# A nanobody against ribonuclease P protein component 1

The target was ribonuclease P protein component 1 from unclassified Candidatus Bathyarchaeota.

Target sequence, possibly one domain of the protein: MNITPFDITKNEFIGLDVRISKSHNKQLIGMSGRIIDETRNTLMLRQGSKMIRIPKDIVHLNMSIPFGKMIEVDGRSIVARPEDRIKMRVRRW

Starting nanobody, numbered sequentially along the chain: EVQLVESGGGLVQAGGSLRLSCVASGISVSTSSLAWYRQPPGNERDWVATIQGDSTLYADSVKGRFTVSRDNAKNTLYLQMNSLEPEDTATYYCWDLDRDIWGQGTLVTVSS

Folding the sequences together gives this model.
């Protein structure tokens, strides 16, 4: 296994293609986009010419990762500043 | 300095209505991405609604009952809450998504 949930939380998310698989707003489910920015609490997704900033804690994401694989990530588990998230050595996940 | 100040909370009977205000300073509500969150007693903070540009998104639990609006002249974000239920009891917070700045919150209690 080359990628785990712990490993993905240590990677840069910007540039990854994602699809929303669960949400507190059902209209978001199935939305696909590319992550173009990340803050502690949010991700900005680009969908064609449109951009939308979404709170991390209201979604689950299917993320496309290397080798043609996809993983599902609970957005609540990635609430952290990107620099802090990447530097974490030990995390309860 | 960016500040968000919520007000308008209080005690209301089930089925009633209440309008919350979030007065902003240091930012413009007309161009900012803003959200309402709420924290029920003893529970985690829960998303209510987000307004970004011309788009407004609502949690399914409040859709149809709550409405977000802006008053650009007063630099104020509103949350109109109708058909209130006891489950809506919470401290309500205004949040600037871009700057990650929260207000202090305003308490809403809905009695049965």
């Amino acid at each position: 296994m080359n990628i785990t949930p712990f490993d993905i939380t240590k990677n840069e998310f910007i540039g990854l293609d994602v699809r929303i698989s669960k949400s507190h707003n059902k209209q978001l489910i199935g939305m696909s986009g590319r992550i173009i920015d990340e803050t502690r609490n949010t991700l900005m997704l680009r969908q064609g010419s449109k951009m939308i900033r979404i709170p991390k804690d209201i979604v689950h994401l299917n993320m496309s990762i290397p080798f043609g694989k996809m993983i599902e990530v609970d957005g609540r588990s990635i609430v952290a500043r990107p620099e802090d998230r990447i530097k974490m050595r030990v995390r309860r996940w | 300095e960016v500040q968000l100040v919520e007000s308008g909370g209080g005690l209301v009977q089930a089925g009633g209505s209440l309008r919350l205000s979030c007065v902003a300073s240091g930012i413009s509500v007309s161009t900012s991405s803003l959200a309402w969150y709420r924290q029920p007693p003893g529970n985690e903070r829960d998303w209510v609604a987000t307004i970004q540009g011309d788009s407004t998104l609502y949690a399914d639990s409040v859709k149809g009952r709550f409405t977000v609006s802006r008053d650009n002249a007063k630099n104020t974000l509103y949350l109109q809450m109708n058909s209130l239920e006891p489950e809506d009891t919470a401290t309500y917070y205004c949040w600037d998504l871009d700057r990650d700045i929260w207000g202090q919150g305003t308490l809403v209690t809905v009695s049965s």

Every structure and binding outcome here was computed, and none was measured.

## CDR3 against target Thr42 and Pro55

Round 1 swapped binder Leu97 to Ala, and the variant was predicted to bind worse than the starting design. This CDR3 leucine had rested against target Thr42 and Pro55. The alanine variant could not be placed reliably, so its contacts were unknown, but a lone methyl group was probably too short to cover that surface. The starting design remained the incumbent.

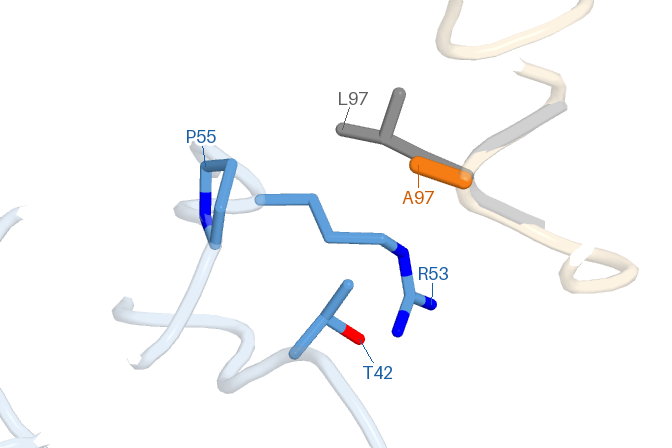
Binder Leu97 to Ala near target Thr42, Arg53 and Pro55, with the old side chain gray, the new one orange and target residues blue. Dashes in these pictures mark polar contacts in a single prediction; the text follows the consensus of the predictions, so the two can differ.

Round 2 changed binder Leu97 to Met, which was predicted to bind far better. Methionine kept the contacts with target Thr42 and Pro55 and also reached Arg53 and Ile54. Its longer, unbranched chain seemed to follow the target's strand more closely than leucine could. The gain came despite the loss of a salt bridge between binder Asp100 and target Arg40, and this variant became the incumbent.

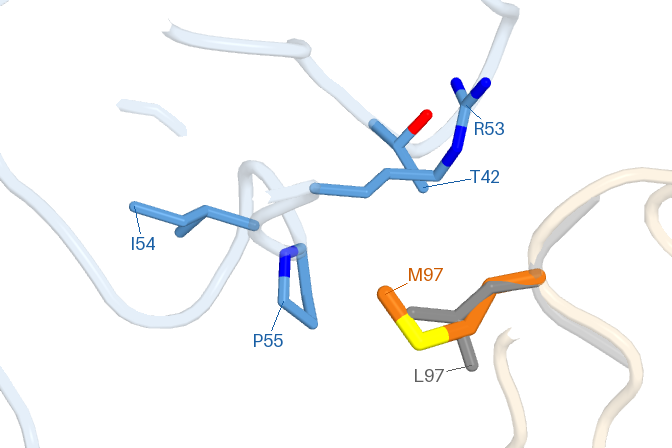
Binder Leu97 to Met, with target Thr42, Arg53, Ile54 and Pro55.

## The target strand from Ile52 to Pro55

Round 3 made two swaps in the binder's CDR2, Thr50 to Leu and Ser55 to Thr, and the pair was expected to help. Thr50 had only grazed target Pro55, whereas leucine settled against its nonpolar ring. Ser55 had made no lasting contact, and threonine just brushed target Ile52. Added nonpolar contact was a plausible cause, though neither swap was tested alone. Both were carried forward.

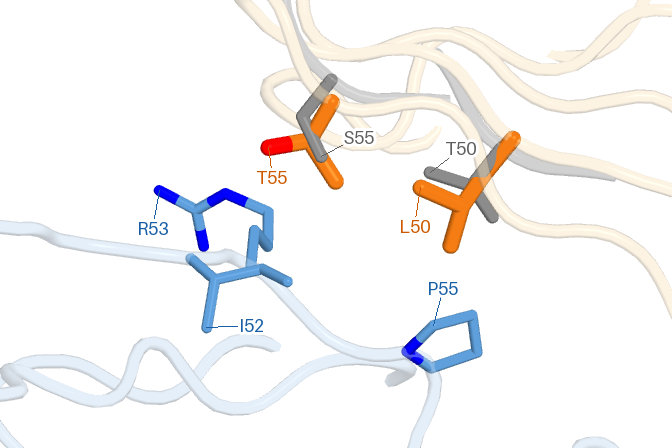
Binder Thr50 to Leu and Ser55 to Thr, with target Ile52, Arg53 and Pro55.

In round 4, binder Ser33 to Ile and Gln52 to Leu together made binding far less likely, by the model. Ser33, in CDR1, had no consistent partner. Gln52, in CDR2, had lain against target Ile52 and Arg53 and hydrogen-bonded to the Arg53 backbone, a bond that a leucine side chain cannot make. No dependable complex emerged, and the loss could not be assigned to either swap. Both were dropped.

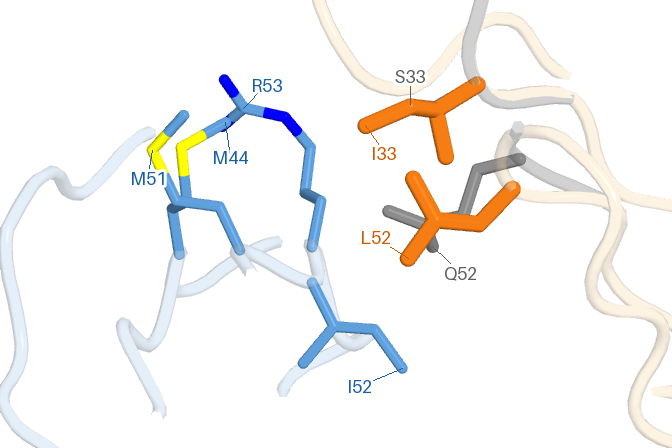
Binder Gln52 to Leu and Ser33 to Ile, laid onto the earlier design's pose, with target Met44, Met51, Ile52 and Arg53.

Round 5 took binder Asp98 to Glu and left predicted binding about the same. The CDR3 aspartate had formed a salt bridge with target Arg53. Glutamate, with the same charge and an extra methylene, leaned on that arginine without the bridge, suggesting that the exact pairing was not essential. The incumbent kept Asp98.

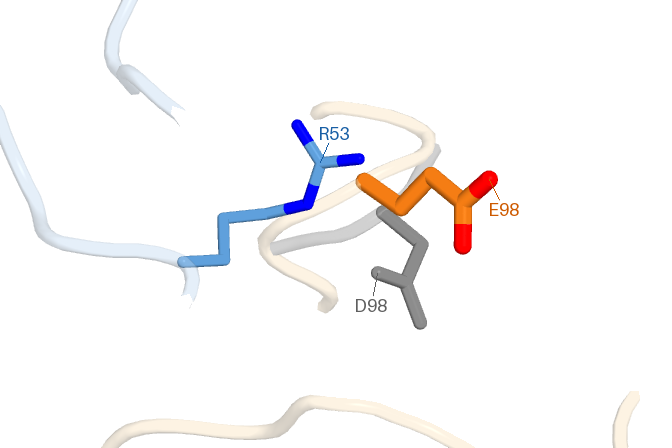
Binder Asp98 to Glu beside target Arg53.

## CDR2 and CDR3 across target Leu28 and the strand

Binder Leu57 to Asn, in round 6, was predicted to bind far worse. The CDR2 leucine had made a hydrophobic contact with target Leu28. Asparagine instead touched target Asn25 and hydrogen-bonded to Gln27. Elsewhere, binder Leu50 left target Pro55, and backbone hydrogen bonds from binder Tyr58 to target Asn25 and from binder Asp60 to target His24 disappeared, while binder Asp100 gained packing against target Asn41. The new contacts apparently could not repay these losses, and Leu57 stayed.

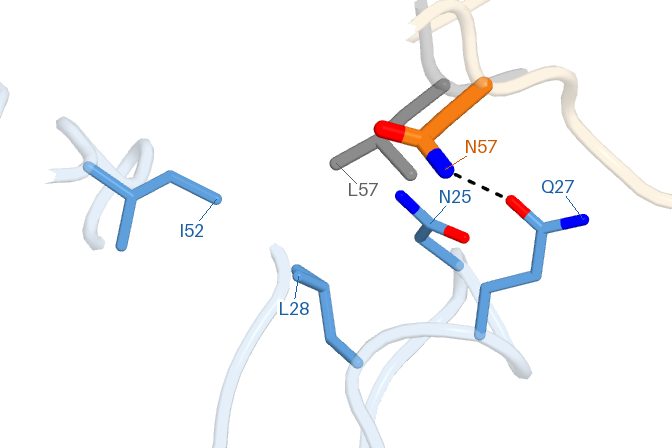
Binder Leu57 to Asn, with target Asn25, Gln27, Leu28 and Ile52.

Round 7 swapped binder Leu50 to Tyr, which was expected to hurt greatly. Tyrosine still lay against target Pro55, but binder Met97 lost its contact with target Ile54. The larger ring with its polar hydroxyl may have disturbed the neighbouring packing, and the swap was discarded.

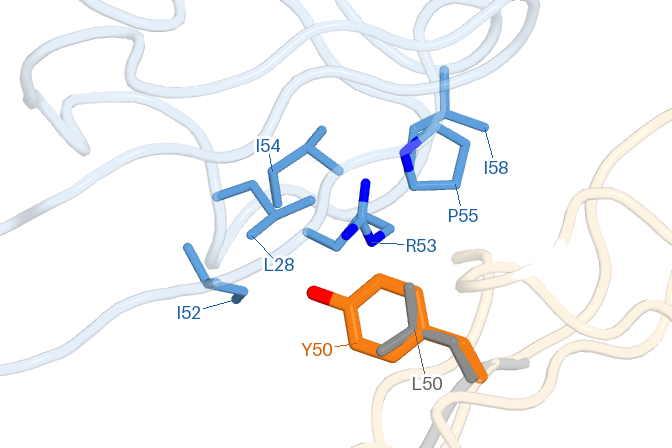
Binder Leu50 to Tyr, with target Leu28, Ile52 through Pro55, and Ile58.

With binder Gln52 to Gly in round 8, the design was less likely to bind, by the model. Removing the side chain erased its packing against target Ile52 and Arg53 and its hydrogen bond to the Arg53 backbone. Binder Thr55 came into fuller contact with target Ile52, but that seemed a poor substitute. The incumbent stood.

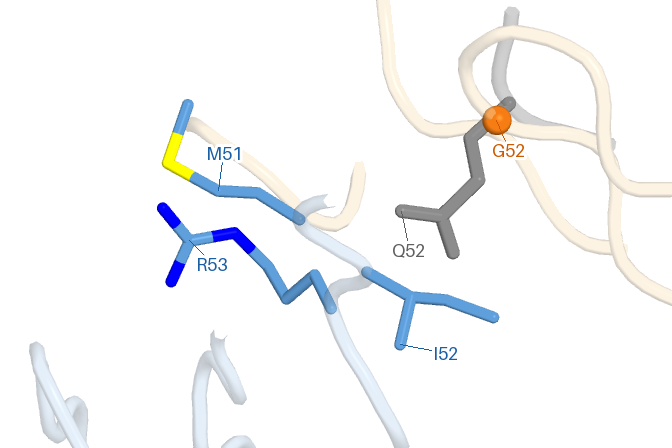
Binder Gln52 to Gly, with target Met51, Ile52 and Arg53.

Round 9 tried binder Leu50 to Gln, and the variant was predicted to bind worse. Glutamine traded the contact with target Pro55 for a hydrogen bond to the backbone of target Arg53. Binder Leu57 picked up target Ile52, while binder Met97 lost target Ile54. Nonpolar packing appeared to be worth more here than an added hydrogen bond, and Leu50 was retained.

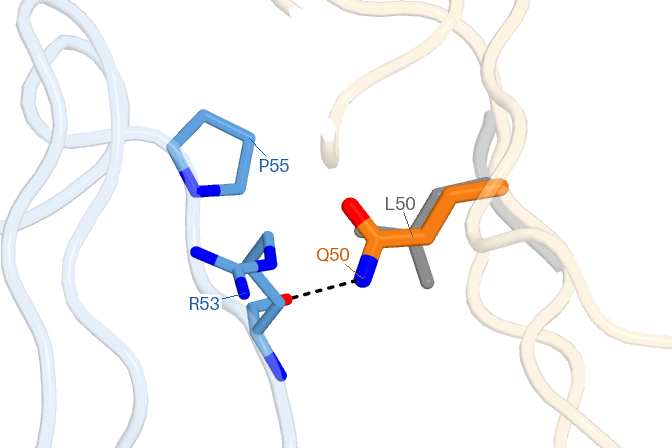
Binder Leu50 to Gln, with target Arg53 and Pro55.

The swap in round 10, binder Met97 to Ser, was expected to hurt badly. Methionine had spanned target Thr42, Arg53, Ile54 and Pro55, whereas serine only skimmed Thr42 and Arg53. Binder Leu50 also came away from target Pro55. Like the alanine result, this suggested that position 97 needed length and nonpolar bulk. Met97 stayed.

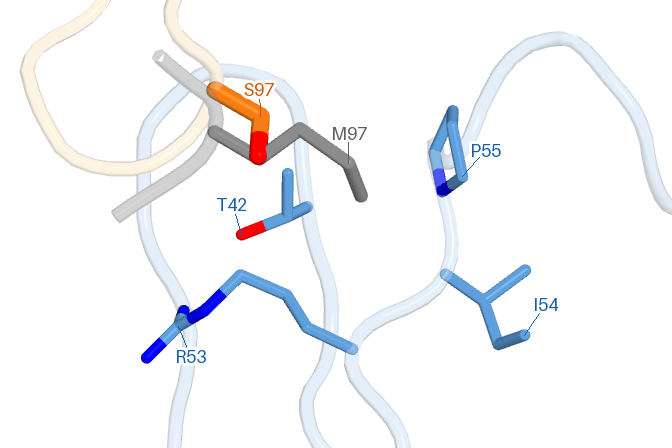
Binder Met97 to Ser, with target Thr42, Arg53, Ile54 and Pro55.

## The target segment from His24 to Leu28

Round 11 changed binder Tyr58 to His, and the design was predicted to bind better. Both residues made the same backbone hydrogen bond from CDR2 to target Asn25, so the contacts did not explain the gain. His58 joined Leu50, Thr55 and Met97 in the incumbent.

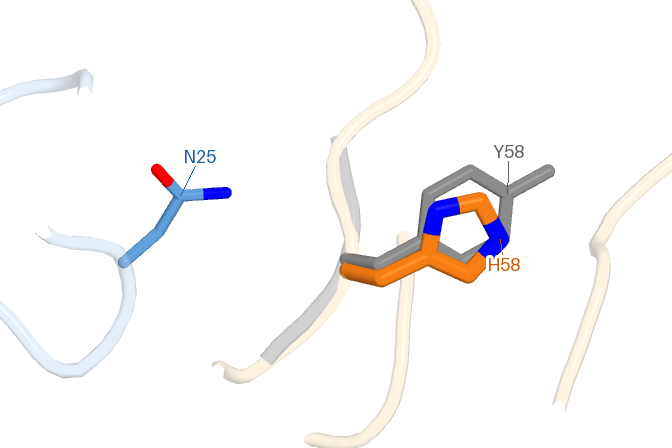
Binder Tyr58 to His beside target Asn25.

In round 12, binder Leu57 to Asp made binding far less likely, by the model. The leucine had covered target Leu28, and the variant yielded no trustworthy arrangement from which to read new contacts. A short, charged side chain was probably a poor partner for that hydrophobic residue. The swap was not kept.

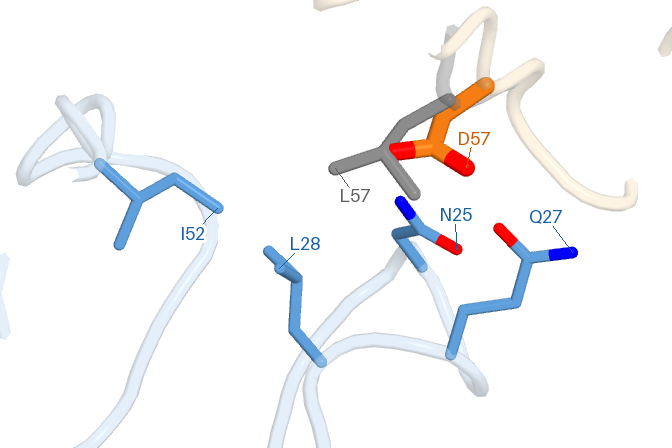
Binder Leu57 to Asp, with target Asn25, Gln27, Leu28 and Ile52.

## CDR2 at target Pro55, Leu28 and Arg53

Round 13 repeated binder Leu50 to Tyr, now alongside His58, and it was expected to hurt. Tyrosine again preserved the contact with target Pro55, and this time binder Met97 lost target Thr42. In both backgrounds tyrosine cost Met97 part of its footprint, which hinted that the two positions had to fit together. The incumbent was unchanged.

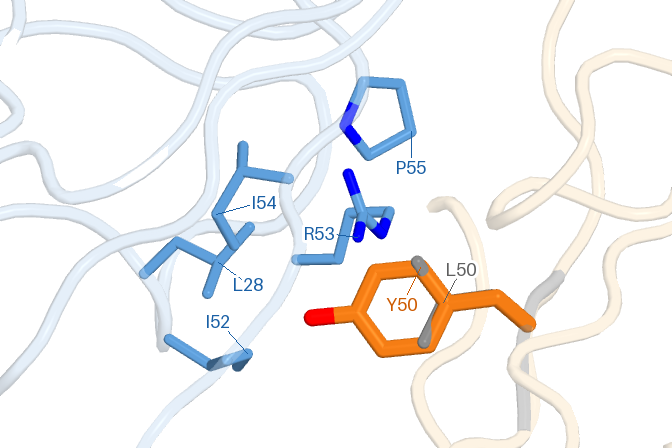
Binder Leu50 to Tyr, with target Leu28 and Ile52 through Pro55.

Round 14 combined binder Leu57 to Lys with Ala59 to Gly, and the result was predicted to bind far worse. Lysine still lay against target Leu28, and glycine, like alanine, only grazed target His24, so the contacts offered no explanation. A charge on a nonpolar patch or a looser CDR2 backbone could have contributed. Neither swap was kept.

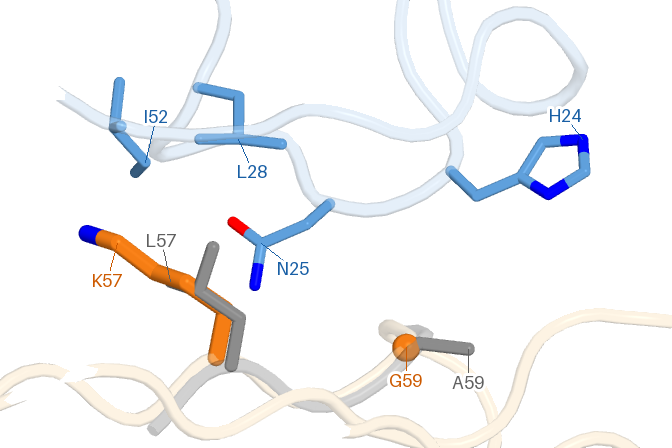
Binder Leu57 to Lys and Ala59 to Gly, with target His24, Asn25, Leu28 and Ile52.

Binder Gln52 to Tyr, in round 15, was expected to hurt severely. The ring stayed against target Ile52 but neither packed against Arg53 nor bonded to its backbone. Since glycine had also fared poorly, the likely requirement was glutamine's combination of reach and a hydrogen-bonding amide. Gln52 remained.

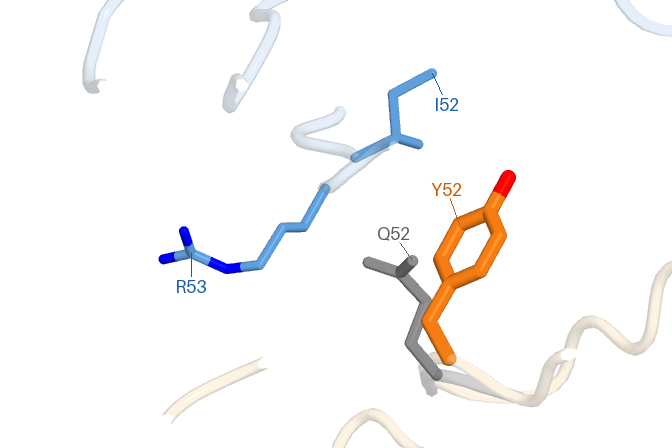
Binder Gln52 to Tyr, with target Ile52 and Arg53.

## The acidic side of CDR3

Round 16 paired binder Asp98 to Glu with Asp100 to Trp, and the variant was far less likely to bind, by the model. In the incumbent, Asp98 formed a salt bridge with target Arg53 and Asp100 hydrogen-bonded to target Asn41. The variant's placement was too uncertain to show what replaced them. Glu98 alone had been neutral in an earlier background, so suspicion fell on the bulky, uncharged tryptophan or on the combination. Both were dropped.

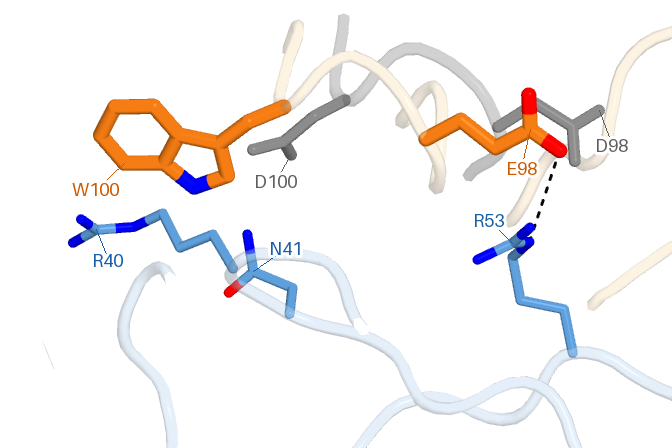
Binder Asp100 to Trp and Asp98 to Glu, with target Arg40, Asn41 and Arg53.

## CDR2 and its neighbouring loops

In round 17, the variant with binder Ser33 to Ile and Leu57 to Glu was predicted to bind far worse. Ser33 had lightly touched target Arg53, and Leu57 had sat against target Leu28. No reliable complex was obtained. The result matched those of other polar residues at binder position 57, but Ile33 had also been present in round 4, so the blame could not be divided. The incumbent stood.

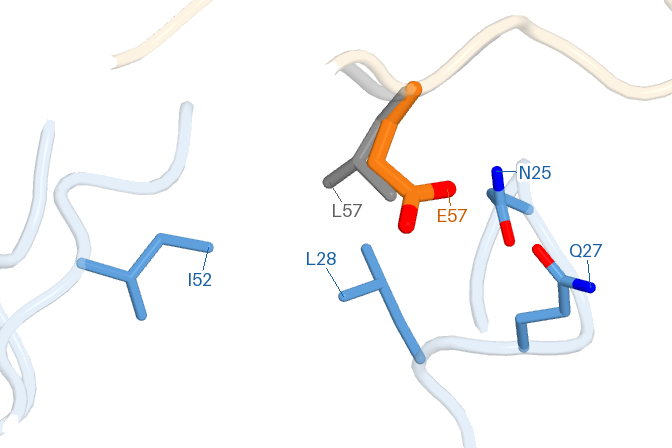
Binder Leu57 to Glu, laid onto the earlier design's pose, with target Asn25, Gln27, Leu28 and Ile52.

Round 18 swapped binder Gln52 to Leu and Leu57 to Phe, a pair expected to hurt greatly. Leu52 only brushed target Arg53 and Ile54, with no backbone hydrogen bond. Phe57 kept target Leu28 and added Asn25, but binder Asp60 lost its packing against target Asn25 and Lys26 and its bond to the Lys26 backbone. Either disturbance could have mattered, and neither swap was carried forward.

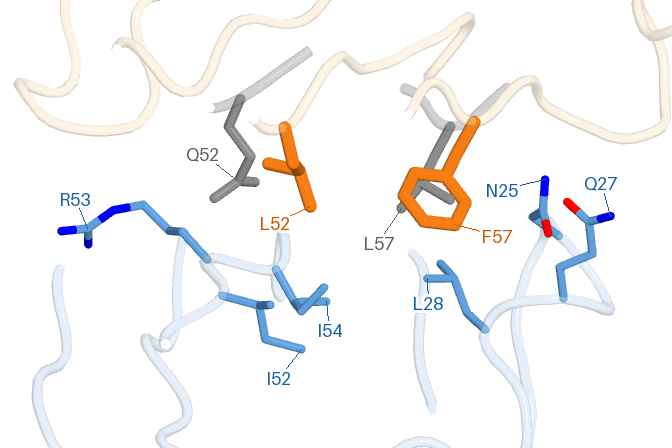
Binder Leu57 to Phe and Gln52 to Leu, with target Asn25, Gln27, Leu28 and Ile52 through Ile54.

Round 19 combined binder Leu50 to Phe with Asp98 to Glu, and predicted binding was essentially unchanged. Phenylalanine reached target Ile52 as well as Pro55, and glutamate again touched target Arg53 without a salt bridge. Meanwhile binder Gln52 lost target Ile52 and binder Met97 lost target Thr42, so gains and losses may have cancelled. The contrast with Tyr50 hinted that its hydroxyl was more troublesome than its ring, though the second swap blurred the comparison. The incumbent was retained.

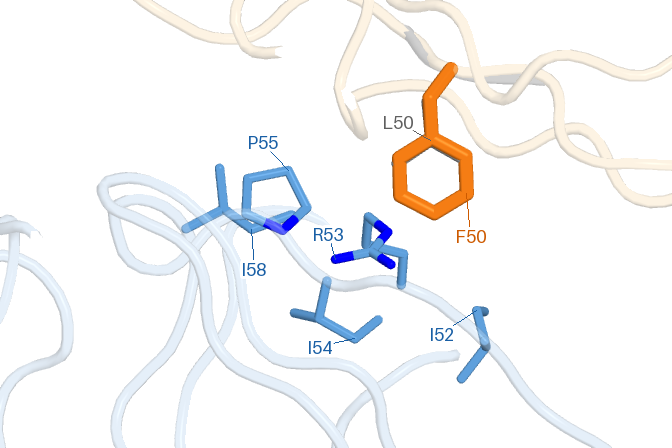
Binder Leu50 to Phe, with target Ile52 through Pro55, and Ile58.

## The whole interface

The best design was the incumbent from round 11, carrying Thr50 to Leu, Ser55 to Thr, Tyr58 to His and Leu97 to Met. It was predicted to bind far better than the starting design, and its interface was modelled with confidence.

Final sequence: EVQLVESGGGLVQAGGSLRLSCVASGISVSTSSLAWYRQPPGNERDWVALIQGDTTLHADSVKGRFTVSRDNAKNTLYLQMNSLEPEDTATYYCWDMDRDIWGQGTLVTVSS

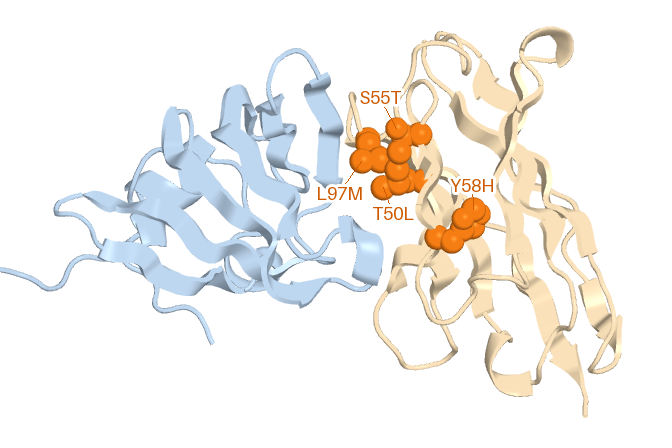
The final complex, with the target pale blue, the binder pale orange and the side chains that differ from the start as orange spheres.

The predictions favored close nonpolar packing around target Pro55. At binder position 97 that meant long, flexible methionine, which stretched across target Thr42 and Arg53 through Pro55. At position 50 it meant leucine, with phenylalanine apparently tolerated. Binder position 57 did best as leucine against target Leu28, and position 52 as glutamine, bonded to the backbone of target Arg53. Either acid served at binder position 98, and histidine was preferred to tyrosine at 58 for no evident reason.

Other binder residues completed the modelled interface but were never varied alone. Tyr37 hydrogen-bonded to target Asp57, Trp47 covered target His24, Asn25 and Ile58, and Trp95 covered target Asn41, Thr42 and Pro55. Asp60 bonded to the target backbone at His24 and Lys26, and Asp100 to target Asn41.

On the binder, the predictions argued against small residues at 97, polar or charged ones at 57, tyrosine or glutamine at 50, and every tested replacement of Gln52. More tentatively, they disfavored Ile33, Phe57, Gly59 and Trp100, which appeared only in pairs. Where a swap traded nonpolar packing for a new hydrogen bond, they favored keeping the packing.